Researcher: The target is a DUF2634 domain-containing protein.

Target sequence: MQDNWTLKIDPESRDLILDDAGALETISGDETTAQAVRLTLEVYRGEFPFDPTHGTEYERIMGKKRSELEDDEIPEVIRDAVFQEPQVAEVSAVDYELVGRGLEVSVTGRLQSGNTITTEVSTA

Starting minibinder: MNEKEIIKLYKKALKKAKKKLKSKKAKKRHKKLIKAVKIIEKEQDSMSENNPEVIFLTLFFQLRKLKQ

Predicted starting complex, target first:
Amino acid sequence: MQDNWTLKIDPESRDLILDDAGALETISGDETTAQAVRLTLEVYRGEFPFDPTHGTEYERIMGKKRSELEDDEIPEVIRDAVFQEPQVAEVSAVDYELVGRGLEVSVTGRLQSGNTITTEVSTA
Amino acid sequence: MNEKEIIKLYKKALKKAKKKLKSKKAKKRHKKLIKAVKIIEKEQDSMSENNPEVIFLTLFFQLRKLKQ
Repeated sequence: MQDNWTLKIDPESRDLILDDAGALETISGDETTAQAVRLTLEVYRGEFPFDPTHGTEYERIMGKKRSELEDDEIPEVIRDAVFQEPQVAEVSAVDYELVGRGLEVSVTGRLQSGNTITTEVSTA
Repeated sequence: MNEKEIIKLYKKALKKAKKKLKSKKAKKRHKKLIKAVKIIEKEQDSMSENNPEVIFLTLFFQLRKLKQ
């Protein structure tokens, strides 16, 4: 029931949450996977000192003109990052937009549980 | 690097960061992170292989925010 838990990050404040008793809120199951995917997409590969292979290869994307990128390069970078989460069974859609110096991404995936998640990340 | 070594590194980083906290918001984040590391240390024997990565990624994200 509570097999894969983590500490909940409030999507708005981006901070950990204390309940009324002063305990940290936790999430589990598919919610943990959704948070893990979001965090993986917000971390540059190499940035996480305890596992430098974890994260998204933004080096292949950021700072480049659209003409310098192959058509499937951004989707491939995003898919490879999302598949770092073992509970993701399939990535069915990657939508993106280059906005100024940043990248807006929406990814839809199917989990091993059969449930679908959609994650939105903004870089820059 | 094993989970115990990672926990020690987070503890050291939080002690060091305490000296540089300038706002009420940063001090509250720091207190939450201290509590989080204590929970993780207490639960480390029961964590699954998948849980440690997500848990430490969660902590890293919060530690990064302390530095602004």

Modeller: Every structure and effect on binding here is a computed prediction, not a measurement.

Researcher: Is the binder predicted to be worse after F60Q?

Modeller: Yes, worse than the starting design, which remains the parent. F60, on the binder's third helix, lies against target V43, E47, F48 and P49. The mutant docks differently, with Q60 touching target T6 and hydrogen-bonding to Q35. The ring probably helps hold the original placement.

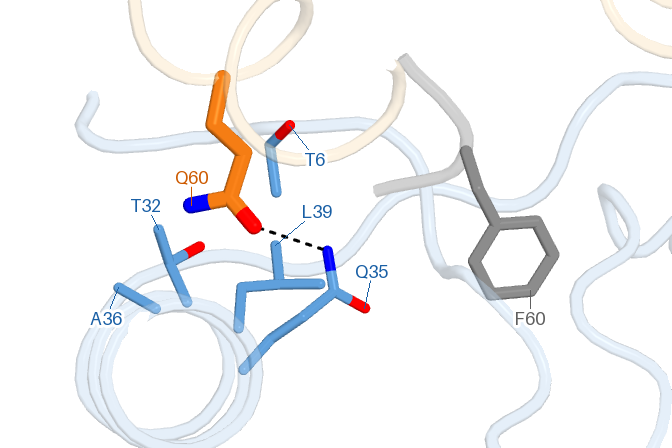
F60Q near target T6, Q35 and L39, with the old binder overlaid on the new pose, the old side chain gray, the new orange and target residues blue. Here and below, any dashes link polar atoms that lie close in one sampled model; the description keeps to bonds found in a majority of the models.

Researcher: Is A36V/I39T/I40V/L57I a poorer binder than the parent?

Modeller: Yes, far poorer by prediction. In the parent's second helix, I39 meets target L24, while A36 and I40 only graze the surface. Binder L57, on helix 3, rests against target L39, F48 and H54. The mutant cannot be placed reliably, so contacts cannot explain the loss.

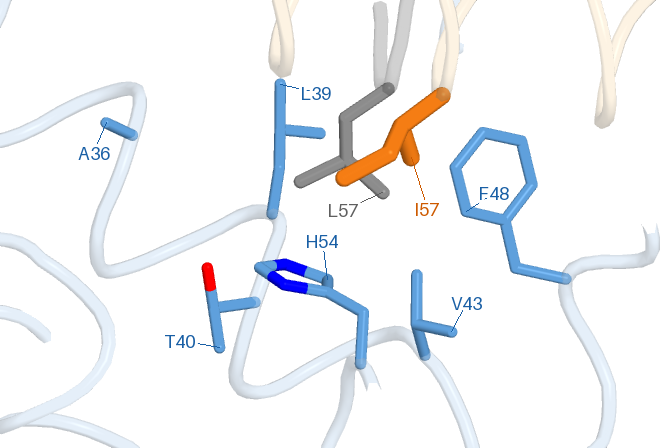
L57I with target L39, F48 and H54.

Researcher: Does K35M/L57F lose affinity?

Modeller: No, it gains predicted affinity and becomes the parent. On helix 2, M35 keeps lysine's contacts with target L18 and L24 but gives up its hydrogen bond to the G22 backbone. Binder F57 retains target F48 and H54 and trades L39 for V43. A ring plausibly suits those aromatic neighbours, though neither mutation is isolated. The gain comes despite binder T58 losing its hydrogen bonds to target T6 and Q35.

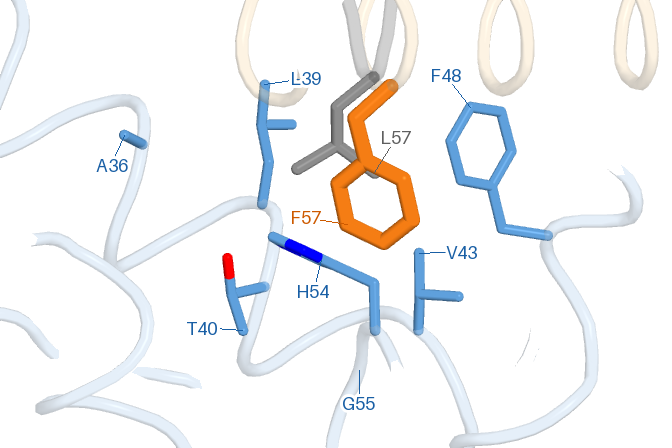
L57F with target V43, F48 and H54.

Researcher: Is Y10R/I39V/E43V/I55M better, worse or the same as this parent?

Modeller: Much worse in the prediction, with a different binding arrangement. Binder Y10, on helix 1, had touched target F50, and binder E43 had touched target W5; neither replacement finds a stable partner. Position 39 moves from target W5 and L24 to F48 and F50, and position 55 from target T6 to W5 and L7. Losing contacts at separate patches may free the binder to reorient.

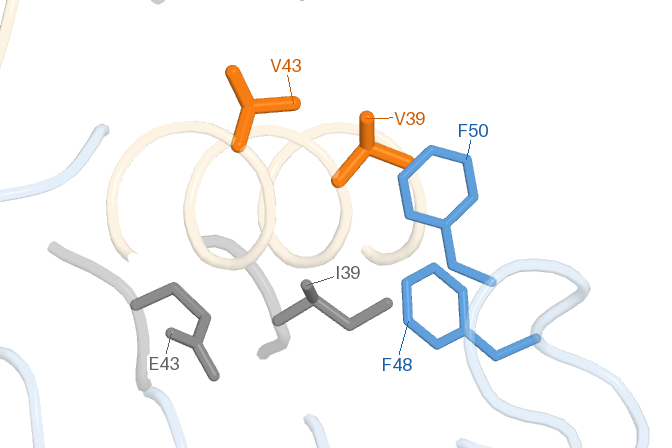
I39V/E43V near target F48 and F50, with the old binder overlaid on the new pose.

Researcher: Can A36F/E43R/S46Q out-bind the parent?

Modeller: No, it is predicted to fall far short. Along the parent's helix 2, A36 skims target L7, L16 and L24, while E43 touches target W5 and binder S46 hydrogen-bonds to it. Phenylalanine might crowd the space around alanine, but without a dependable mutant complex that is a guess.

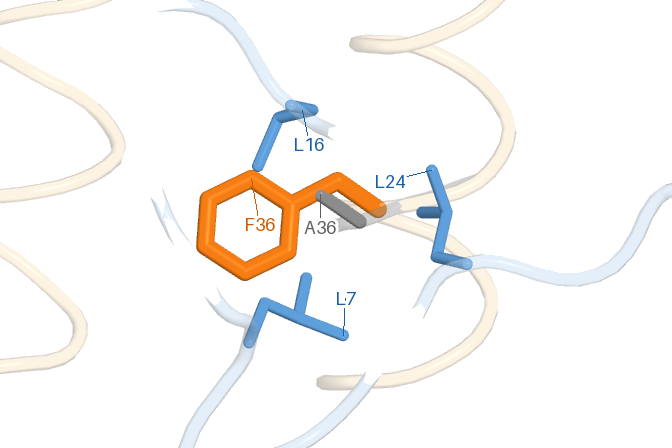
A36F with target L7, L16 and L24.

Researcher: Would you expect N51Q/T58D/F61Y/R64K to help engagement?

Modeller: Yes, it is expected to help, and these helix 3 mutations carry forward. Position 51 exchanges a hydrogen bond to target E85 for bonds to the N4 and W5 backbone. Where T58 touched target I9, D58 meets target L39 and hydrogen-bonds to T6 and Q35. Binder F61 hardly reached target E42, whereas tyrosine bonds to it and lies against I9 and L39. Binder K64 preserves the salt bridge to target E47. Together, the better-matched polar groups probably explain the gain.

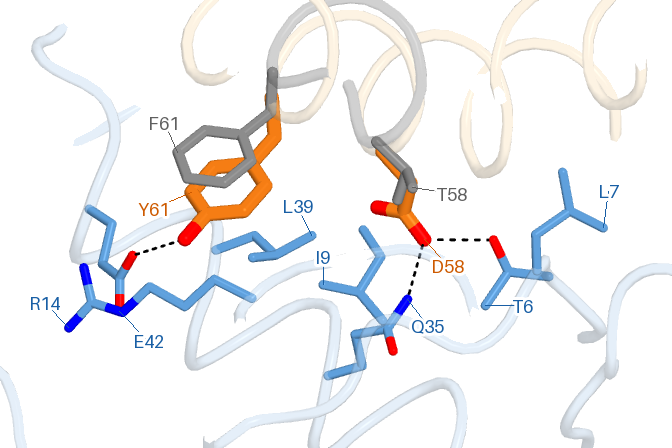
F61Y/T58D with target T6, I9, Q35, L39 and E42.

Researcher: Is the binder worse after R29W/F60Y?

Modeller: Yes, modelled binding is much worse. R29, on helix 2, hydrogen-bonds to the backbone of target S13 and R14 and leans on D15; tryptophan merely brushes D15. Binder Y60 keeps the old ring's contacts and adds a bond to the target E47 backbone. That makes losing arginine the likelier cause, though unproven.

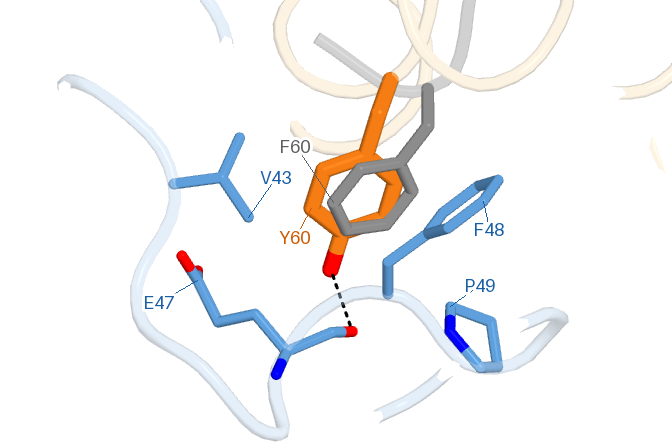
F60Y with target V43, E47, F48 and P49.

Researcher: Is K32N/I39Y/Q51Y/V54M a poorer binder than the parent?

Modeller: Yes, by a wide predicted margin. K32, on helix 2, forms a salt bridge with target D15 and bonds to the L16 backbone, whereas the shorter, neutral asparagine only touches L16. Binder Y51 loses glutamine's bonds to target N4 and W5. Binder Y39 shifts from target L24 to W5 and L7, and position 54 loses its faint contacts. The missing polar links probably matter.

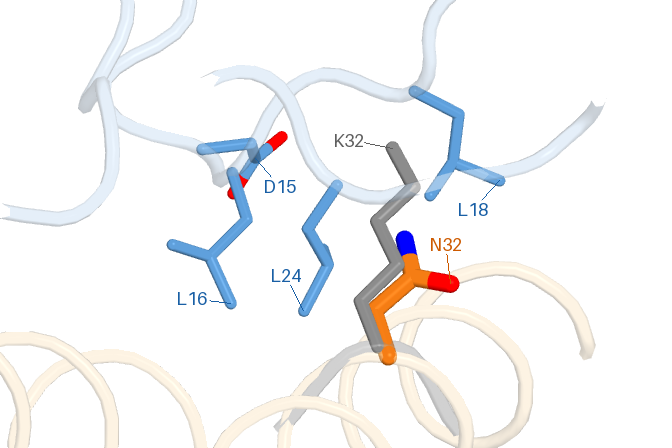
K32N with target D15, L16, L18 and L24.

Researcher: Does R29H/I40Y/Y61L lose affinity?

Modeller: Yes, computed affinity drops steeply, and the binder shifts. L61 loses tyrosine's contacts with target I9 and L39 and its bond to E42. Binder H29 bonds to target D15 instead of the S13 and R14 backbone, and Y40 loses isoleucine's light touch on target W5. Shorter side chains at 29 and 61 may lack the necessary reach.

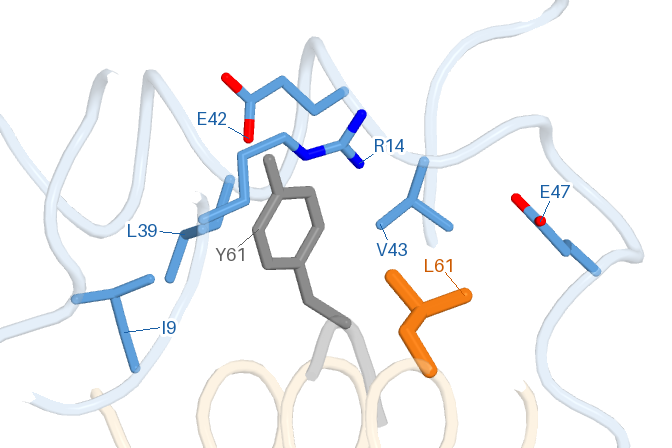
Y61L with target I9, R14, L39 and E42.

Researcher: How does L33A/Q51R/Y61G/Q62E compare: better, worse or the same?

Modeller: Far worse, as modelled, and the binder is displaced. R51 leaves target N4 and W5 for a salt bridge with E85. Binder G61 has no side chain to meet target I9, L39 and E42, and binder E62 loses glutamine's hold on target I9, R14 and L16. Position 33 grazes target L16 either way. The new charge pairing apparently cannot make up for what helix 3 loses.

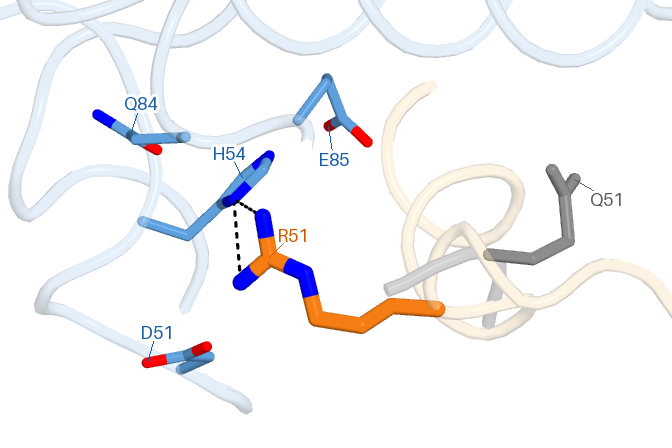
Q51R near target D51, H54, Q84 and E85, with the old binder overlaid on the new pose.

Researcher: Can Q62L out-bind the parent?

Modeller: Yes, it is predicted to, and it becomes the parent. Leucine gives up glutamine's hydrogen bond to the target R14 backbone, keeps I9 and L16, and adds contact with D15. This mutation stands alone, so the credit is its own. Beside those nonpolar target side chains, I9 and L16, hydrophobic fit seems worth more than the bond.

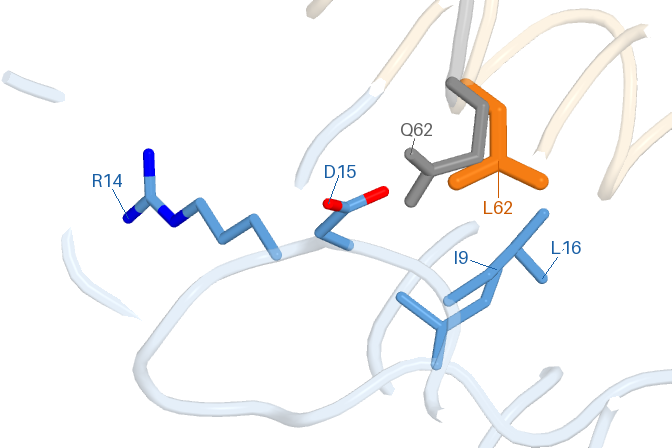
Q62L with target I9, R14, D15 and L16.

Researcher: Would you expect K32R/D58H/K65Y to help?

Modeller: No, predicted engagement is about unchanged, so the parent stays. R32 keeps the salt bridge to target D15 but loses the L16 backbone bond. Binder H58 bonds to target T6 and Q35 as aspartate does, suggesting that hydrogen bonding counts there more than negative charge. Binder Y65 still touches target R14 and removes a neighbouring positive charge, without net benefit in this combination.

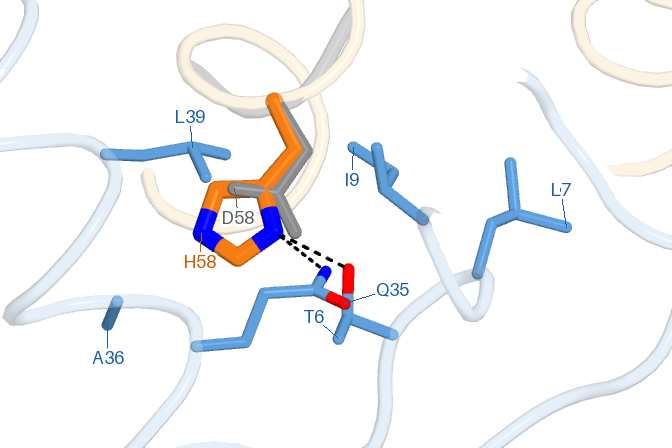
D58H with target T6, Q35, A36 and L39.

Researcher: Is the binder worse after L9M/K32I/F57L?

Modeller: Yes, predicted binding is far weaker. I32 still touches target L16 but cannot bond to its backbone or pair with D15. Binder L57 keeps target L39, F48 and H54 but misses T40 and V43, which phenylalanine reaches in this parent. On helix 1, position 9 slides from target F50 to P49. Any of these could contribute.

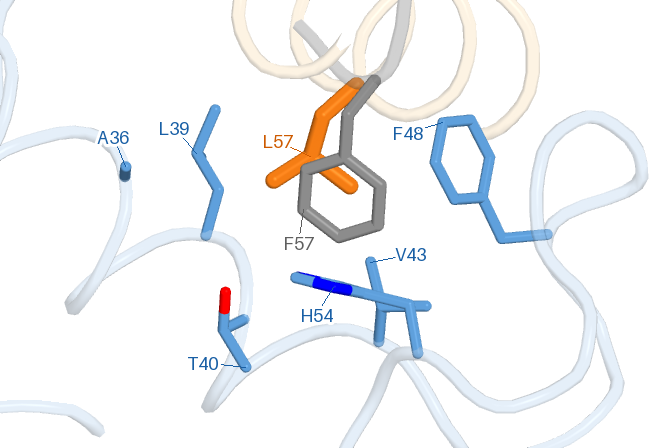
F57L with target L39, T40, V43, F48 and H54.

Researcher: Is M35A/A36G/E43D a poorer binder?

Modeller: No, it is modelled as equivalent, and the parent is retained. A35 loses methionine's contact with target L18 and scarcely reaches L24, while binder position 36 remains marginal. Binder D43 stays against target W5 and adds a hydrogen bond. Either the changes offset each other or these contacts count for little.

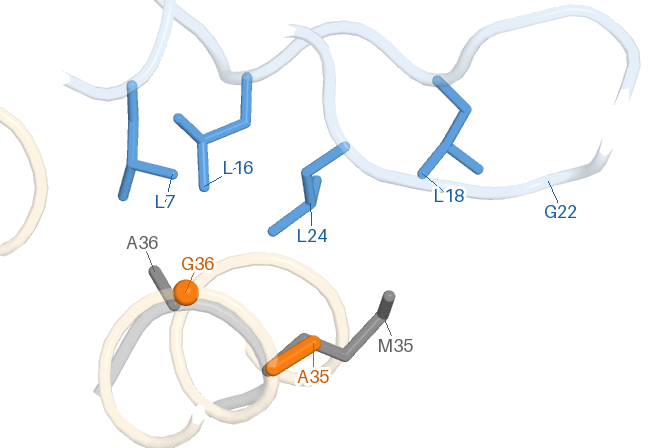
M35A/A36G with target L7, L16, L18 and L24.

Researcher: Does E49A lose affinity?

Modeller: No, predicted affinity is preserved, and the parent stands. Neither glutamate nor alanine at this helix 3 position makes lasting contact with the target, which presumably explains why removing the charge matters so little.

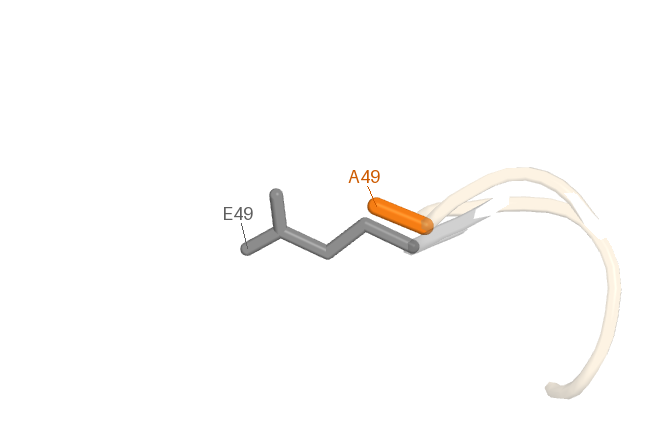
E49A, with no target residue near enough to draw.

Researcher: Is E43I/K64H better, worse or the same?

Modeller: It is computed to be much worse. H64 replaces lysine's salt bridge to target E47 with a hydrogen bond, while binder I43 still touches target W5. Binder I39 also loses target L24. Histidine is shorter and mostly neutral, so it may be a poorer partner for glutamate, but the mutations' effects cannot be separated.

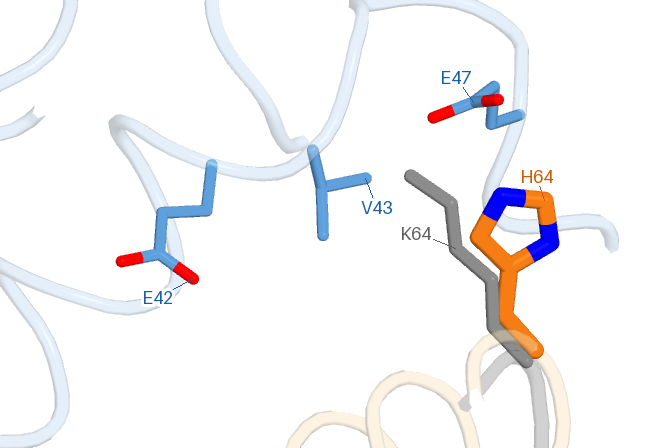
K64H with target E42, V43 and E47.

Researcher: Can P52A/Y61W/K65V out-bind the parent?

Modeller: Yes, by prediction it can, and it becomes the parent. W61 keeps tyrosine's contacts with target I9 and L39, still hydrogen-bonds to E42, and also lies against R14. Binder V65 only skims target R14, removing lysine's like charge. Position 52 has no stable contact before or after. A broader ring and reduced repulsion may both help.

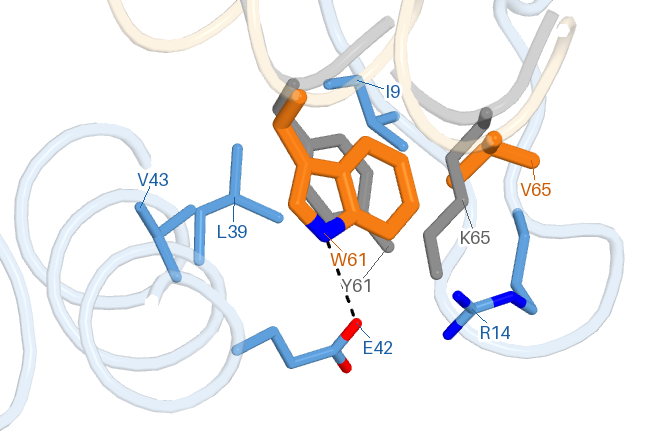
Y61W/K65V with target I9, R14, L39 and E42.

Researcher: Would you expect M1V/M35Y/M47W to help?

Modeller: No, it is expected to hinder engagement. V1 loses most of methionine's contact with target F50, and binder K32 loses target L18. Yet binder Y35 keeps target L18 and L24 and bonds to the G22 backbone, and W47, in a binder loop, meets target W5 more fully. These mixed changes do not clearly explain the decline.

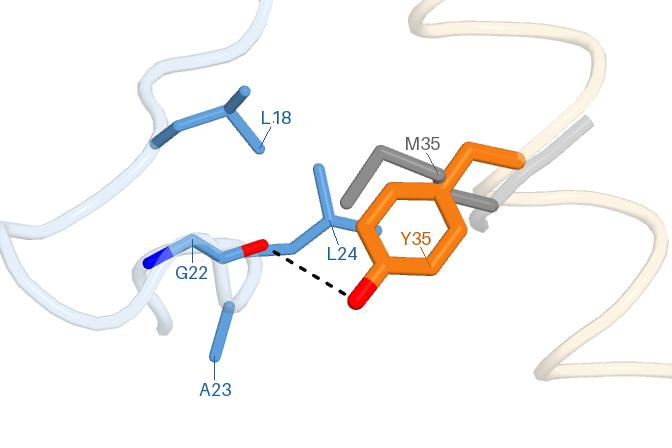
M35Y with target L18, G22 and L24.

Researcher: Which design is best overall?

Modeller: The parent carrying K35M/N51Q/P52A/L57F/T58D/F61W/Q62L/R64K/K65V. It is predicted to bind far better than the starting design, with a confidently modelled interface.

Final sequence: MNEKEIIKLYKKALKKAKKKLKSKKAKKRHKKLIMAVKIIEKEQDSMSENQAEVIFFDLFWLLKVLKQ

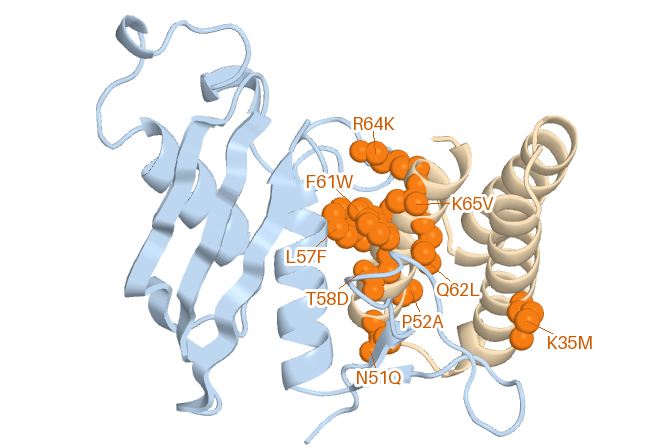
The final complex, with the target pale blue, the binder pale orange and side chains that differ from the start as orange spheres.

Researcher: What does this target want from a binder?

Modeller: The predictions favor an interface centred on helix 3, although most evidence comes from combined mutations. They favor phenylalanines at binder 57 and 60 around target F48, a hydrogen-bonding aromatic at 61 beside target L39 and E42, and leucine at 62 against target I9 and L16. Single mutations support the choices at 60 and 62.

Around that core, they favor polar side chains with specific target partners: glutamine at 51 for the W5 backbone, aspartate or histidine at 58 for T6 and Q35, and arginine at 29 for the S13 and R14 backbone. Positive charges suit binder 32 and 64, opposite target D15 and E47, while a neutral residue may suit 65, beside target R14. Helix 1 covers target F50, and binder I39 meets target L24.

The predictions argue against removing the rings at 57, 60 or 61, neutralizing 29, 32 or 64, and assuming that an extra hydrogen bond or salt bridge will repay the contacts lost elsewhere.